A phenylalanine on one strand, surrounded largely by charged side chains, is the most distinctive residue of this site. The target is a YhcH/YjgK/YiaL family protein from Bacteroidales, possibly a single domain of it, and the binder is a helical miniprotein of 63 residues. Every structure and binding effect here is computed, and none is measured.

Target sequence: MIIDTIENLGKYVALNPLFADVVEFLKNNDFQAIEEGKHFIKDKDLFVNIQVAKGKTQEAAVLETHIEMIDIQIPITCEETFGYTPLCDLPDFEYNAEKDITKYGDTKAQTYVTVKPGQFVIFFPQDGHAPCIINQPEIKKAIFKVKA

Starting binder: GSEEERERRRERQRAMNEAQKEMLRLARAEIRRRGGDLTNEEKQDIRDYYYDRMMREIDRRFQ

The predicted pose of the binder on its target:
């Protein structure tokens, strides 16, 4: 898991070459103004979900992991808190290959981290995360999906 | 890859750029038609449906 400012995202391109395409997208687009939807960026390897998501309480938020894709999540309208638990500490739940997701039901997160507008969080396949914990009814955010 | 393979990938990318506006319009219209009570997952399922439809259409053109 990496949390940093958007200006620093380019420091991490050695971890995955497609991170350079995310940096370029953020540079060339006013992503805060992009309409809701699933926007492709580079064939099947890189897309962004721009969404207005309903908030959850900390108790209601559900841990999830992804195998095929890396998340780069950027809150837009308010700060977002994420539950976090490393994959090695998660129970063995069934992977949904069609949606590239495992959901961990009532499993409680070990740690909570807060990401502000102007920051990003990277969740790799080993990063269990419970999204959408906010202090208001909804949040607009960008979720880049990057092929691992 | 060869220069021919790179040009094919670029052409595919351009076709996806052209098609995505219609795919986004259809997904947004479907979400709006179903009203305001959809869960986060239900909205994402609709977006995924139209995105996957676009990808299948592009795959047919560039197989």
């Amino acid at each position: 898991m990496i949390i940093d400012t958007i200006e620093n995202l380019g420091k991490y391109v050695a971890l995955n070459p497609l991170f350079a395409d995310v940096v370029e997208f953020l540079k060339n687009n006013d992503f805060q103004a992009i309409e809701e939807g699933k926007h492709f960026i580079k064939d099947k390897d890189l897309f962004v979900n721009i969404q207005v998501a309903k908030g959850k309480t900390q108790e209601a938020a559900v841990l999830e992991t992804h195998i095929e894709m890396i998340d780069i999540q950027i809150p837009i309208t308010c700060e977002e808190t994420f539950g976090y638990t490393p994959l090695c500490d998660l129970p063995d739940f069934e992977y949904n290959a069609e949606k590239d997701i495992t959901k961990y039901g009532d499993t409680k997160a070990q740690t909570y981290v807060t990401v502000k507008p102007g920051q990003f969080v990277i969740f790799f396949p080993q990063d269990g995360h419970a999204p959408c914990i906010i202090n208001q009814p909804e949040i607009k955010k960008a979720i880049f999906k990057v092929k691992a | 890859g060869s220069e021919e393979e790179r040009e094919r990938r670029r052409e595919r990318q351009r076709a996806m750029n052209e098609a995505q506006k219609e795919m986004l319009r259809l997904a947004r219209a479907e979400i709006r038609r179903r009203g305001g009570d959809l869960t986060n997952e239900e909205k994402q399922d609709i977006r995924d449906y139209y995105y996957d439809r676009m990808m299948r259409e592009i795959d047919r053109r560039f197989q």

The binder's first helix initially touches target Phe40 and its neighbors Glu35, His39 and Asp43. The second helix forms salt bridges with target Glu36, Lys38 and Lys44. Mutations are always in the binder, and each step is compared with the working design, meaning the best one so far.

## Step 1: position 16

Isoleucine in place of Met16 is predicted to improve binding. Both side chains reach from the first helix to target Phe40 and Asp43. Elsewhere, binder Tyr51 gains a hydrogen bond to the backbone of target Lys38, and binder Met55 meets target Phe40. The shorter, stiffer isoleucine may let the helices settle closer. Ile16 joins the working design.

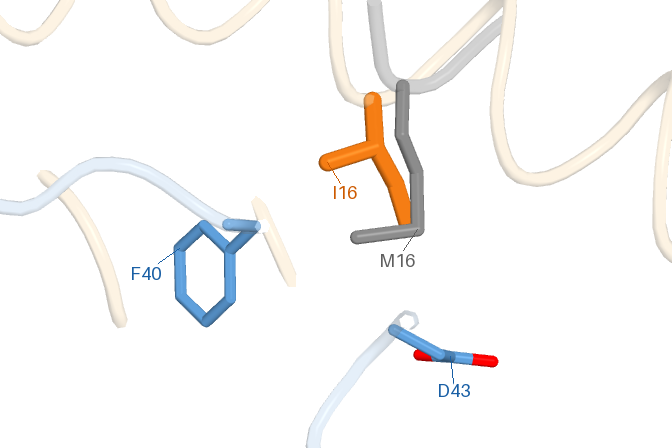
Isoleucine (orange, new) replaces binder Met16 (gray, old) beside Phe40 and Asp43 of the target (blue). These views use one predicted model apiece and draw its polar contacts as dashes; the text follows the consensus of the predictions, so the two can differ.

## Step 2: positions 40 and 51

Phenylalanine in place of Asn40 and tryptophan in place of Tyr51, applied together, yield a much looser predicted binder. On the second helix, Asn40 hydrogen-bonds to the backbone of target Lys54, whereas phenylalanine only leans on target Gln51. Trp51 keeps target Lys38 and Phe40 and reaches Lys44, but loses tyrosine's backbone bond. Nearby binder residues also let go of target Val52 and Lys54. Either larger ring could be responsible, and both are dropped.

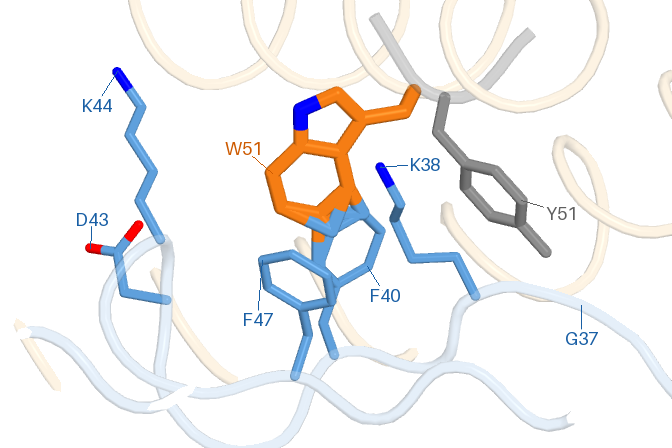
Tryptophan replaces binder Tyr51 near target Lys38, Phe40 and Lys44.

## Step 3: positions 45 and 54

Here's the takeaway for isoleucine in place of Asp45 with arginine in place of Met54: predicted binding deteriorates sharply. On the second helix, Asp45 pairs with target Lys99 and Met54 rests against target Phe40. The variant cannot be placed reliably, so its contacts are unknown. Removing a salt bridge and putting a charge beside the ring are both plausible costs. Neither mutation stays.

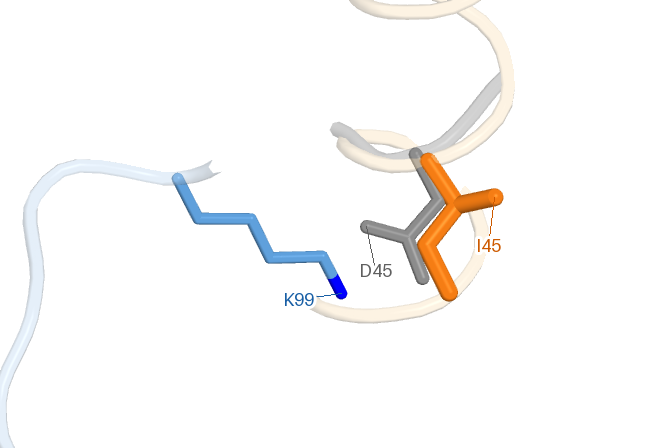
Isoleucine replaces binder Asp45 near target Lys99, with the variant laid onto the earlier design's pose.

## Step 4: positions 20 and 44

Consider valine in place of Gln20 and aspartate in place of Gln44. Relative to the working design, predicted affinity is greatly lowered. Binder Gln20, on the first helix, touches target His39 and Phe40 and hydrogen-bonds to the latter's backbone. Valine keeps only the contact with Phe40, having no polar group to offer. Binder position 44 merely grazes the target either way. That makes Val20 the likelier culprit, though it isn't tested alone, and the pair is discarded.

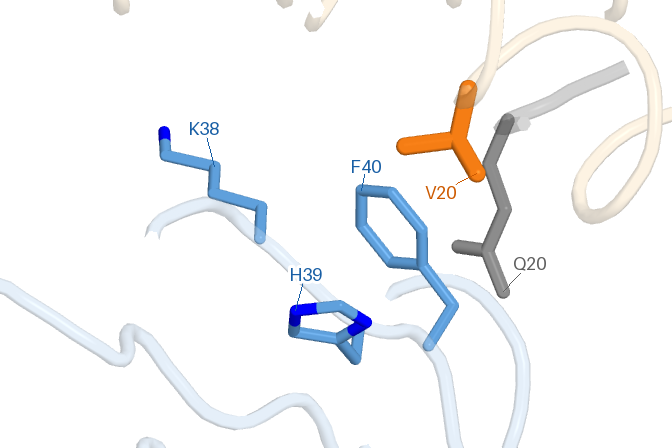
Valine replaces binder Gln20 alongside target Lys38, His39 and Phe40.

## Step 5: position 16

With phenylalanine in place of Ile16, the binder's modelled hold on the target is far weaker. Isoleucine fits against target Phe40 and Asp43, while the variant finds no dependable binding arrangement. A rigid ring is presumably too bulky for this spot, so Ile16 remains.

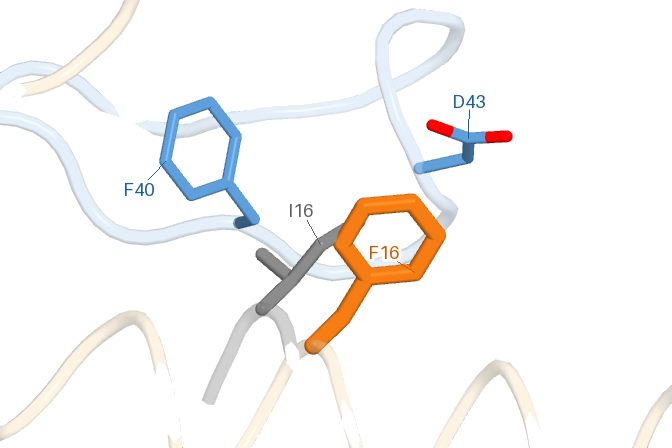
Phenylalanine replaces binder Ile16 next to target Phe40 and Asp43.

## Step 6: positions 24 and 40

Under phenylalanine in place of Leu24 and histidine in place of Asn40, the interface is expected to become stronger. Phe24, on the first helix, covers the same target residues as leucine: Glu35, Gly37 and His39. Binder His40 trades target Ala53 and Lys54 for contact with Val52 and a hydrogen bond to Glu138. Binder Arg47 also gains a bond to the backbone of target Glu36. These gains may outweigh the polar contacts lost with target Val52, Lys54 and Lys103. Both mutations are carried forward, with the credit undivided.

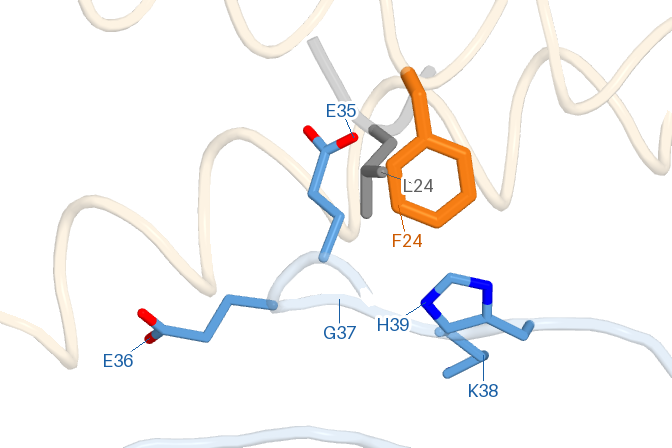
Phenylalanine replaces binder Leu24 near target Glu35, Gly37 and His39.

## Step 7: positions 16 and 59

Methionine in place of Ile16, with lysine in place of Asp59, is predicted to impair binding severely. Asp59, on the second helix, forms a salt bridge with target Lys44, and lysine turns that into a meeting of like charges. Met16 keeps target Phe40 but loses Asp43, and binder Gln13 loses its bond to that aspartate's backbone. Repulsion is a natural explanation, but methionine was already the poorer choice in step 1, so both may contribute. Neither is kept.

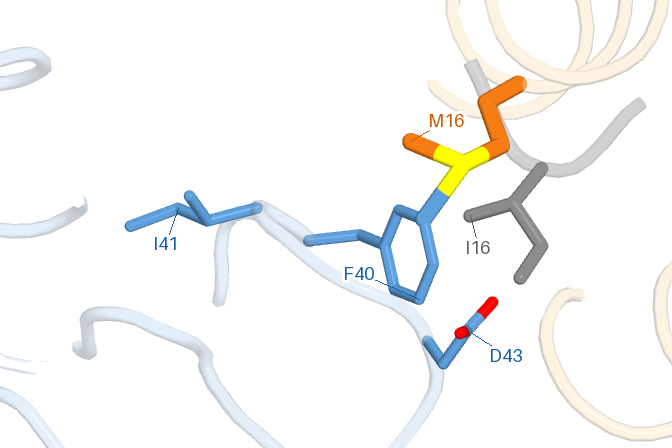
Methionine replaces binder Ile16 near target Phe40, Ile41 and Asp43.

## Step 8: position 12

Tyrosine in place of Arg12, applied to this binder, yields a far looser complex in the prediction. Arg12, on the first helix, lies against target Asp43 and forms a salt bridge with it, despite the like charge of target Lys44 nearby. Tyrosine preserves the touch but cannot pair charges. This lone mutation suggests the salt bridge is worth much more than any relief from repulsion. Arg12 stays.

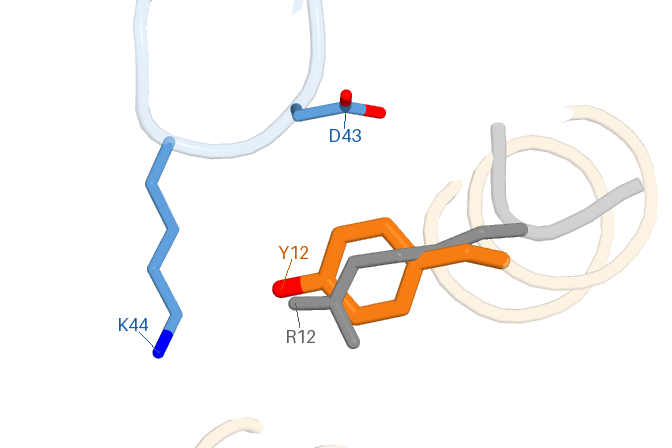
Tyrosine replaces binder Arg12 beside target Asp43 and Lys44.

## Step 9: positions 12 and 48

For alanine in place of Arg12 and tryptophan in place of Asp48, the takeaway is that computed binding deteriorates badly. No trustworthy complex emerges. Alanine cannot supply the bridge to target Asp43, which may be explanation enough. Asp48, on the second helix, only brushes target Lys38 at this stage, and the effect of a large ring there can't be separated out. Both are dropped.

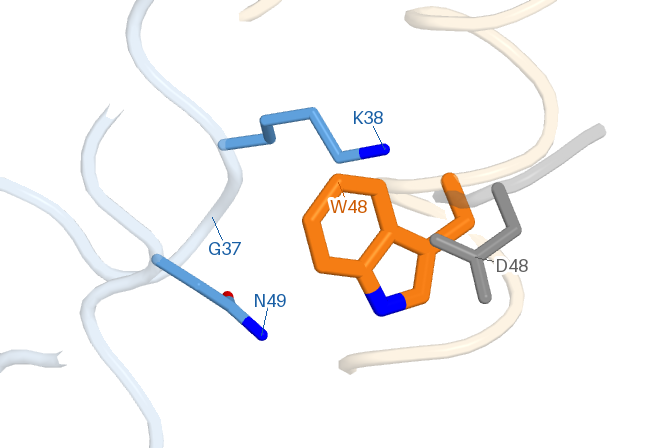
Tryptophan replaces binder Asp48 near target Gly37, Lys38 and Asn49.

## Step 10: positions 12 and 40

Consider histidine in place of Arg12 and asparagine in place of His40. Predicted affinity falls below that of the working design. Shorter and mostly neutral, His12 has no lasting contact with the target, and binder Gln13 and Ile16 lose target Asp43 too. Binder Asn40 still touches target Val52 but misses the bond to Glu138. Both mutations remove an interaction with an acid, and neither is retained.

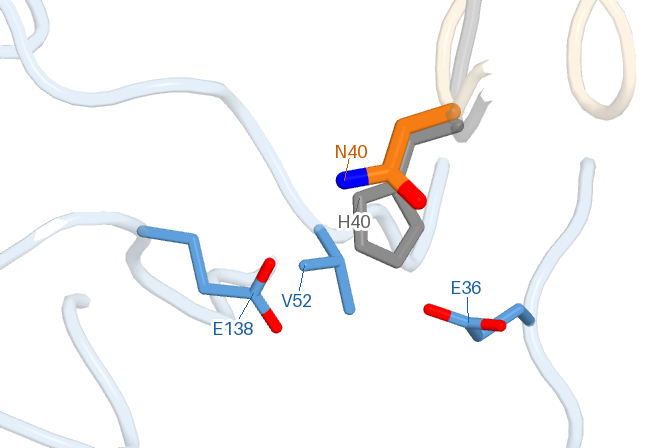
Asparagine replaces binder His40 near target Glu36, Val52 and Glu138.

## Step 11: position 16

In the variant with tyrosine in place of Ile16, the predicted grip on the target is much weaker. Tyrosine touches target Phe40 and Asp43 just as isoleucine does, so the contacts don't explain the drop. Taken with step 5, it suggests that this position accommodates aromatic rings poorly. The working design keeps isoleucine.

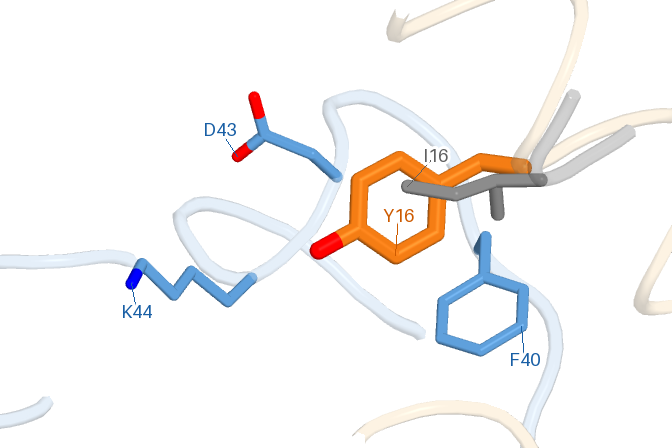
Tyrosine replaces binder Ile16 near target Phe40, Asp43 and Lys44.

## Step 12: position 40

Under arginine in place of His40, the modelled interface becomes weaker. Arginine keeps target Val52 and exchanges histidine's hydrogen bond for salt bridges with target Glu36 and Glu138. That looks attractive, and the contacts give no reason for the loss. Perhaps pinning down a long, flexible side chain costs more than the bridges return. His40 stays.

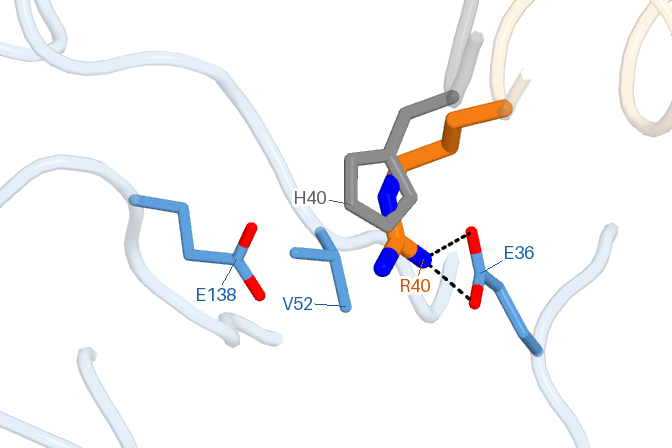
Arginine replaces binder His40 among target Glu36, Val52 and Glu138.

## Step 13: positions 12 and 20

Glutamate in place of Arg12, with arginine in place of Gln20, is expected to impair binding greatly. The prediction settles on no credible placement. Glu12 would face target Asp43 with a like charge, and Arg20 replaces the amide that bonds to the backbone of target Phe40. Either could be disruptive, and both are set aside.

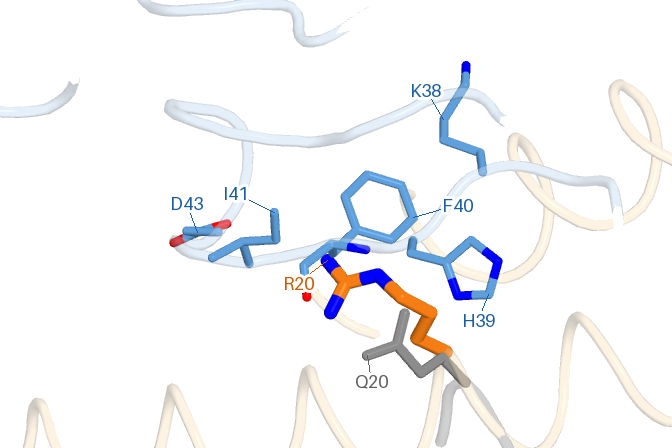
Arginine replaces binder Gln20 near target His39, Phe40 and Ile41, with the variant laid onto the earlier design's pose.

## Step 14: positions 51 and 55

Phenylalanine in place of both Tyr51 and Met55 yields a tighter predicted binder. Binder position 51 gives up target Gly37 and Lys38, including the backbone bond, and meets target Phe40 instead. Phe55 keeps methionine's partners, target Phe40 and Lys44. The second helix now offers the target's ring a more aromatic surface, which may explain the gain even though binder Ile16 and Met54 lose touch with it.

Meanwhile, binder Gln13 adds a bond to the backbone of target Ile41, and binder His40 switches from target Glu138 to Glu36. The two mutations enter the working design as a pair.

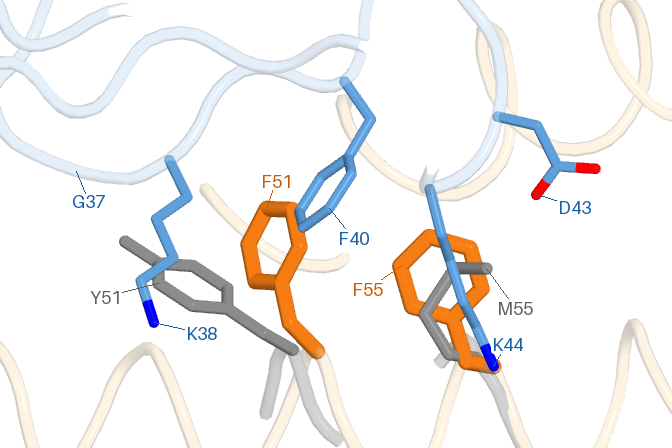
Phenylalanines replace binder Tyr51 and Met55 near target Lys38, Phe40 and Lys44.

## Step 15: position 51

Here's the takeaway for leucine in place of Phe51: predicted binding holds roughly steady. Leucine keeps the contact with target Phe40 and adds Lys38. Hydrophobic contact therefore seems sufficient here, with no ring required. With no clear gain, Phe51 stays.

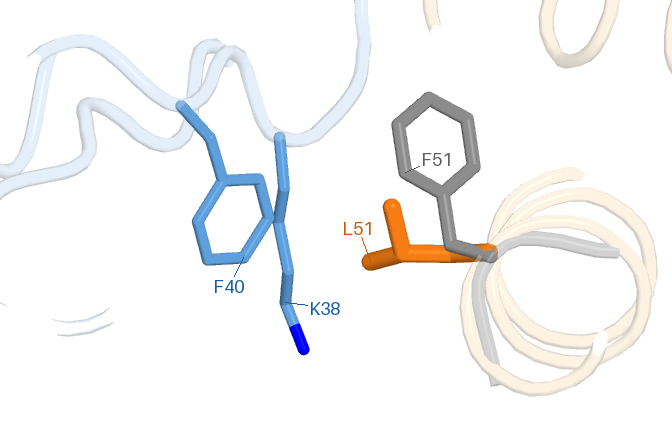
Leucine replaces binder Phe51 beside target Lys38 and Phe40.

## Step 16: positions 13 and 59

Consider arginine in place of Gln13 and tyrosine in place of Asp59. Expected affinity is sharply lowered. Gln13, on the first helix, bonds to the backbone of target Ile41 and Asp43, while arginine finds no stable partner. Tyr59 lies against target Lys44 but cannot form a salt bridge. Both mutations remove polar anchors around the same loop, so the blame can't be divided, and both are dropped.

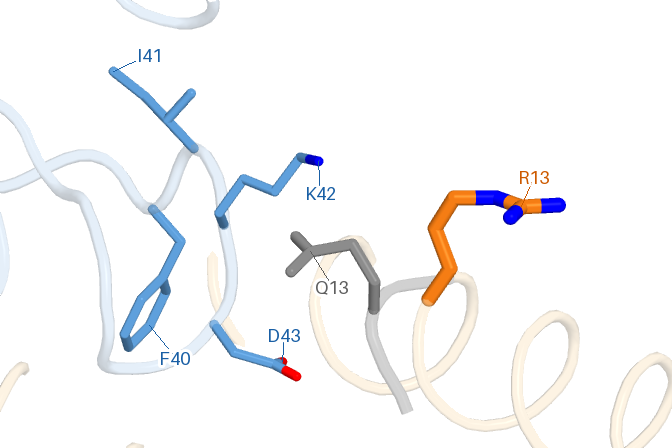
Arginine replaces binder Gln13 near target Ile41, Lys42 and Asp43.

## Step 17: positions 24 and 55

With histidine in place of Phe24 and tryptophan in place of Phe55, the binder's computed hold is essentially unchanged. His24 keeps target Glu35, Gly37 and His39 and adds a bond to the backbone of Lys38. Trp55 keeps target Phe40 and Lys44 and extends to Asp43, while binder His40 loses its bond to target Glu36. Both positions appear to accept another ring, although opposing effects could cancel. The working design stands.

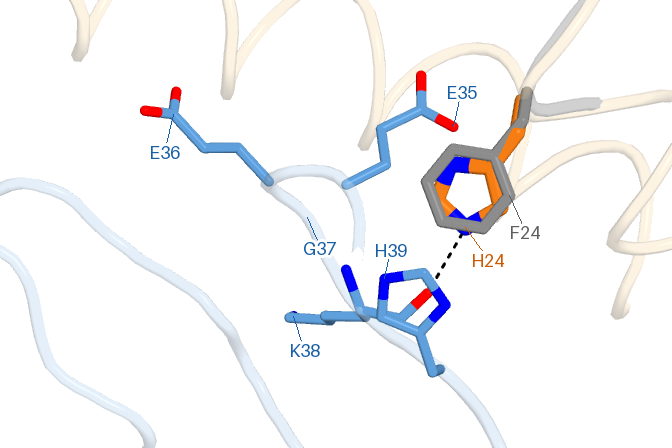
Histidine replaces binder Phe24 near target Glu35, Gly37, Lys38 and His39.

## Step 18: position 24

Under glutamate in place of Phe24, the predicted interface is about as strong as before. Glutamate loses target Glu35 and His39, keeps Gly37 and bonds to the backbone of Lys38. Binder Arg28 gains a bond to the backbone of target Glu36, while binder His40 moves toward target Gln51 and Ala53. Polar contacts apparently can stand in for ring packing here. Phe24 is retained.

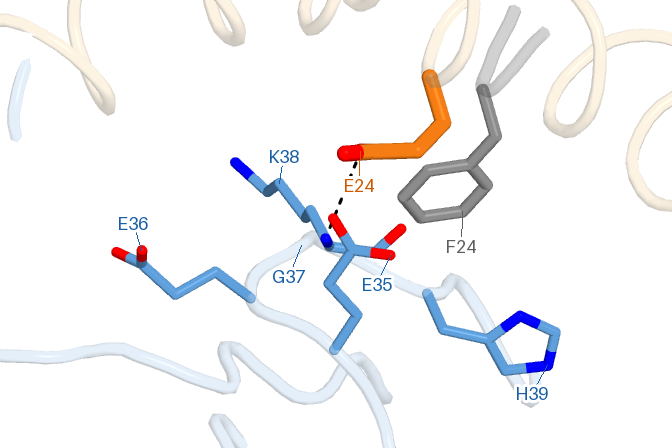
Glutamate replaces binder Phe24 near target Glu35, Gly37, Lys38 and His39.

## The resulting design

The best design overall comes from step 14 and carries Ile16, Phe24, His40, Phe51 and Phe55. It is predicted to bind far better than the starting binder, with a confidently modelled interface.

Final binder: GSEEERERRRERQRAINEAQKEMFRLARAEIRRRGGDLTHEEKQDIRDYYFDRMFREIDRRFQ

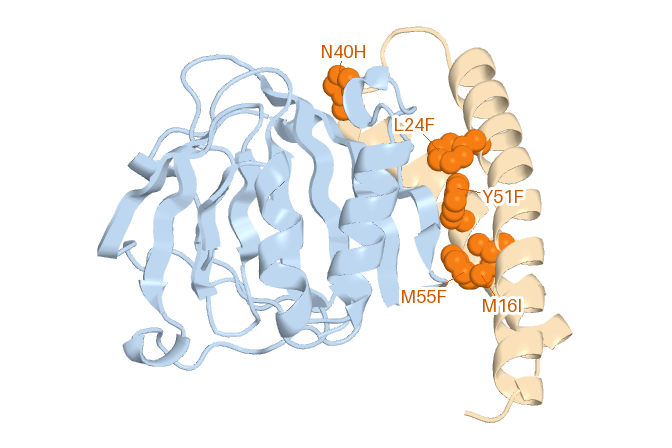
The whole final complex, with the target pale blue, the binder pale orange and the side chains that differ from the start as orange spheres.

## What this target wants

The predictions favor hydrophobic side chains around target Phe40: phenylalanine or leucine at binder position 51, and phenylalanine or perhaps tryptophan at 55. Nearby, binder position 16 does best with compact isoleucine, and aromatic rings there fare badly.

They also favor matched polar partners around that center. The clearest is binder Arg12 opposite target Asp43. Binder Gln13 and Gln20 bond to the target's backbone, and binder Asp59 pairs with target Lys44. These three look worth keeping, though each was only changed alongside another mutation. Binder Arg28, Arg47 and Asp48 complete the final interface by pairing with target Glu35, Glu36 and Lys38, respectively.

Histidine is preferred to arginine at binder position 40, while position 24 tolerates quite different chemistry. The predictions argue against giving up Arg12, facing target Asp43 or Lys44 with like charges, and assuming that more bulk or extra salt bridges will help.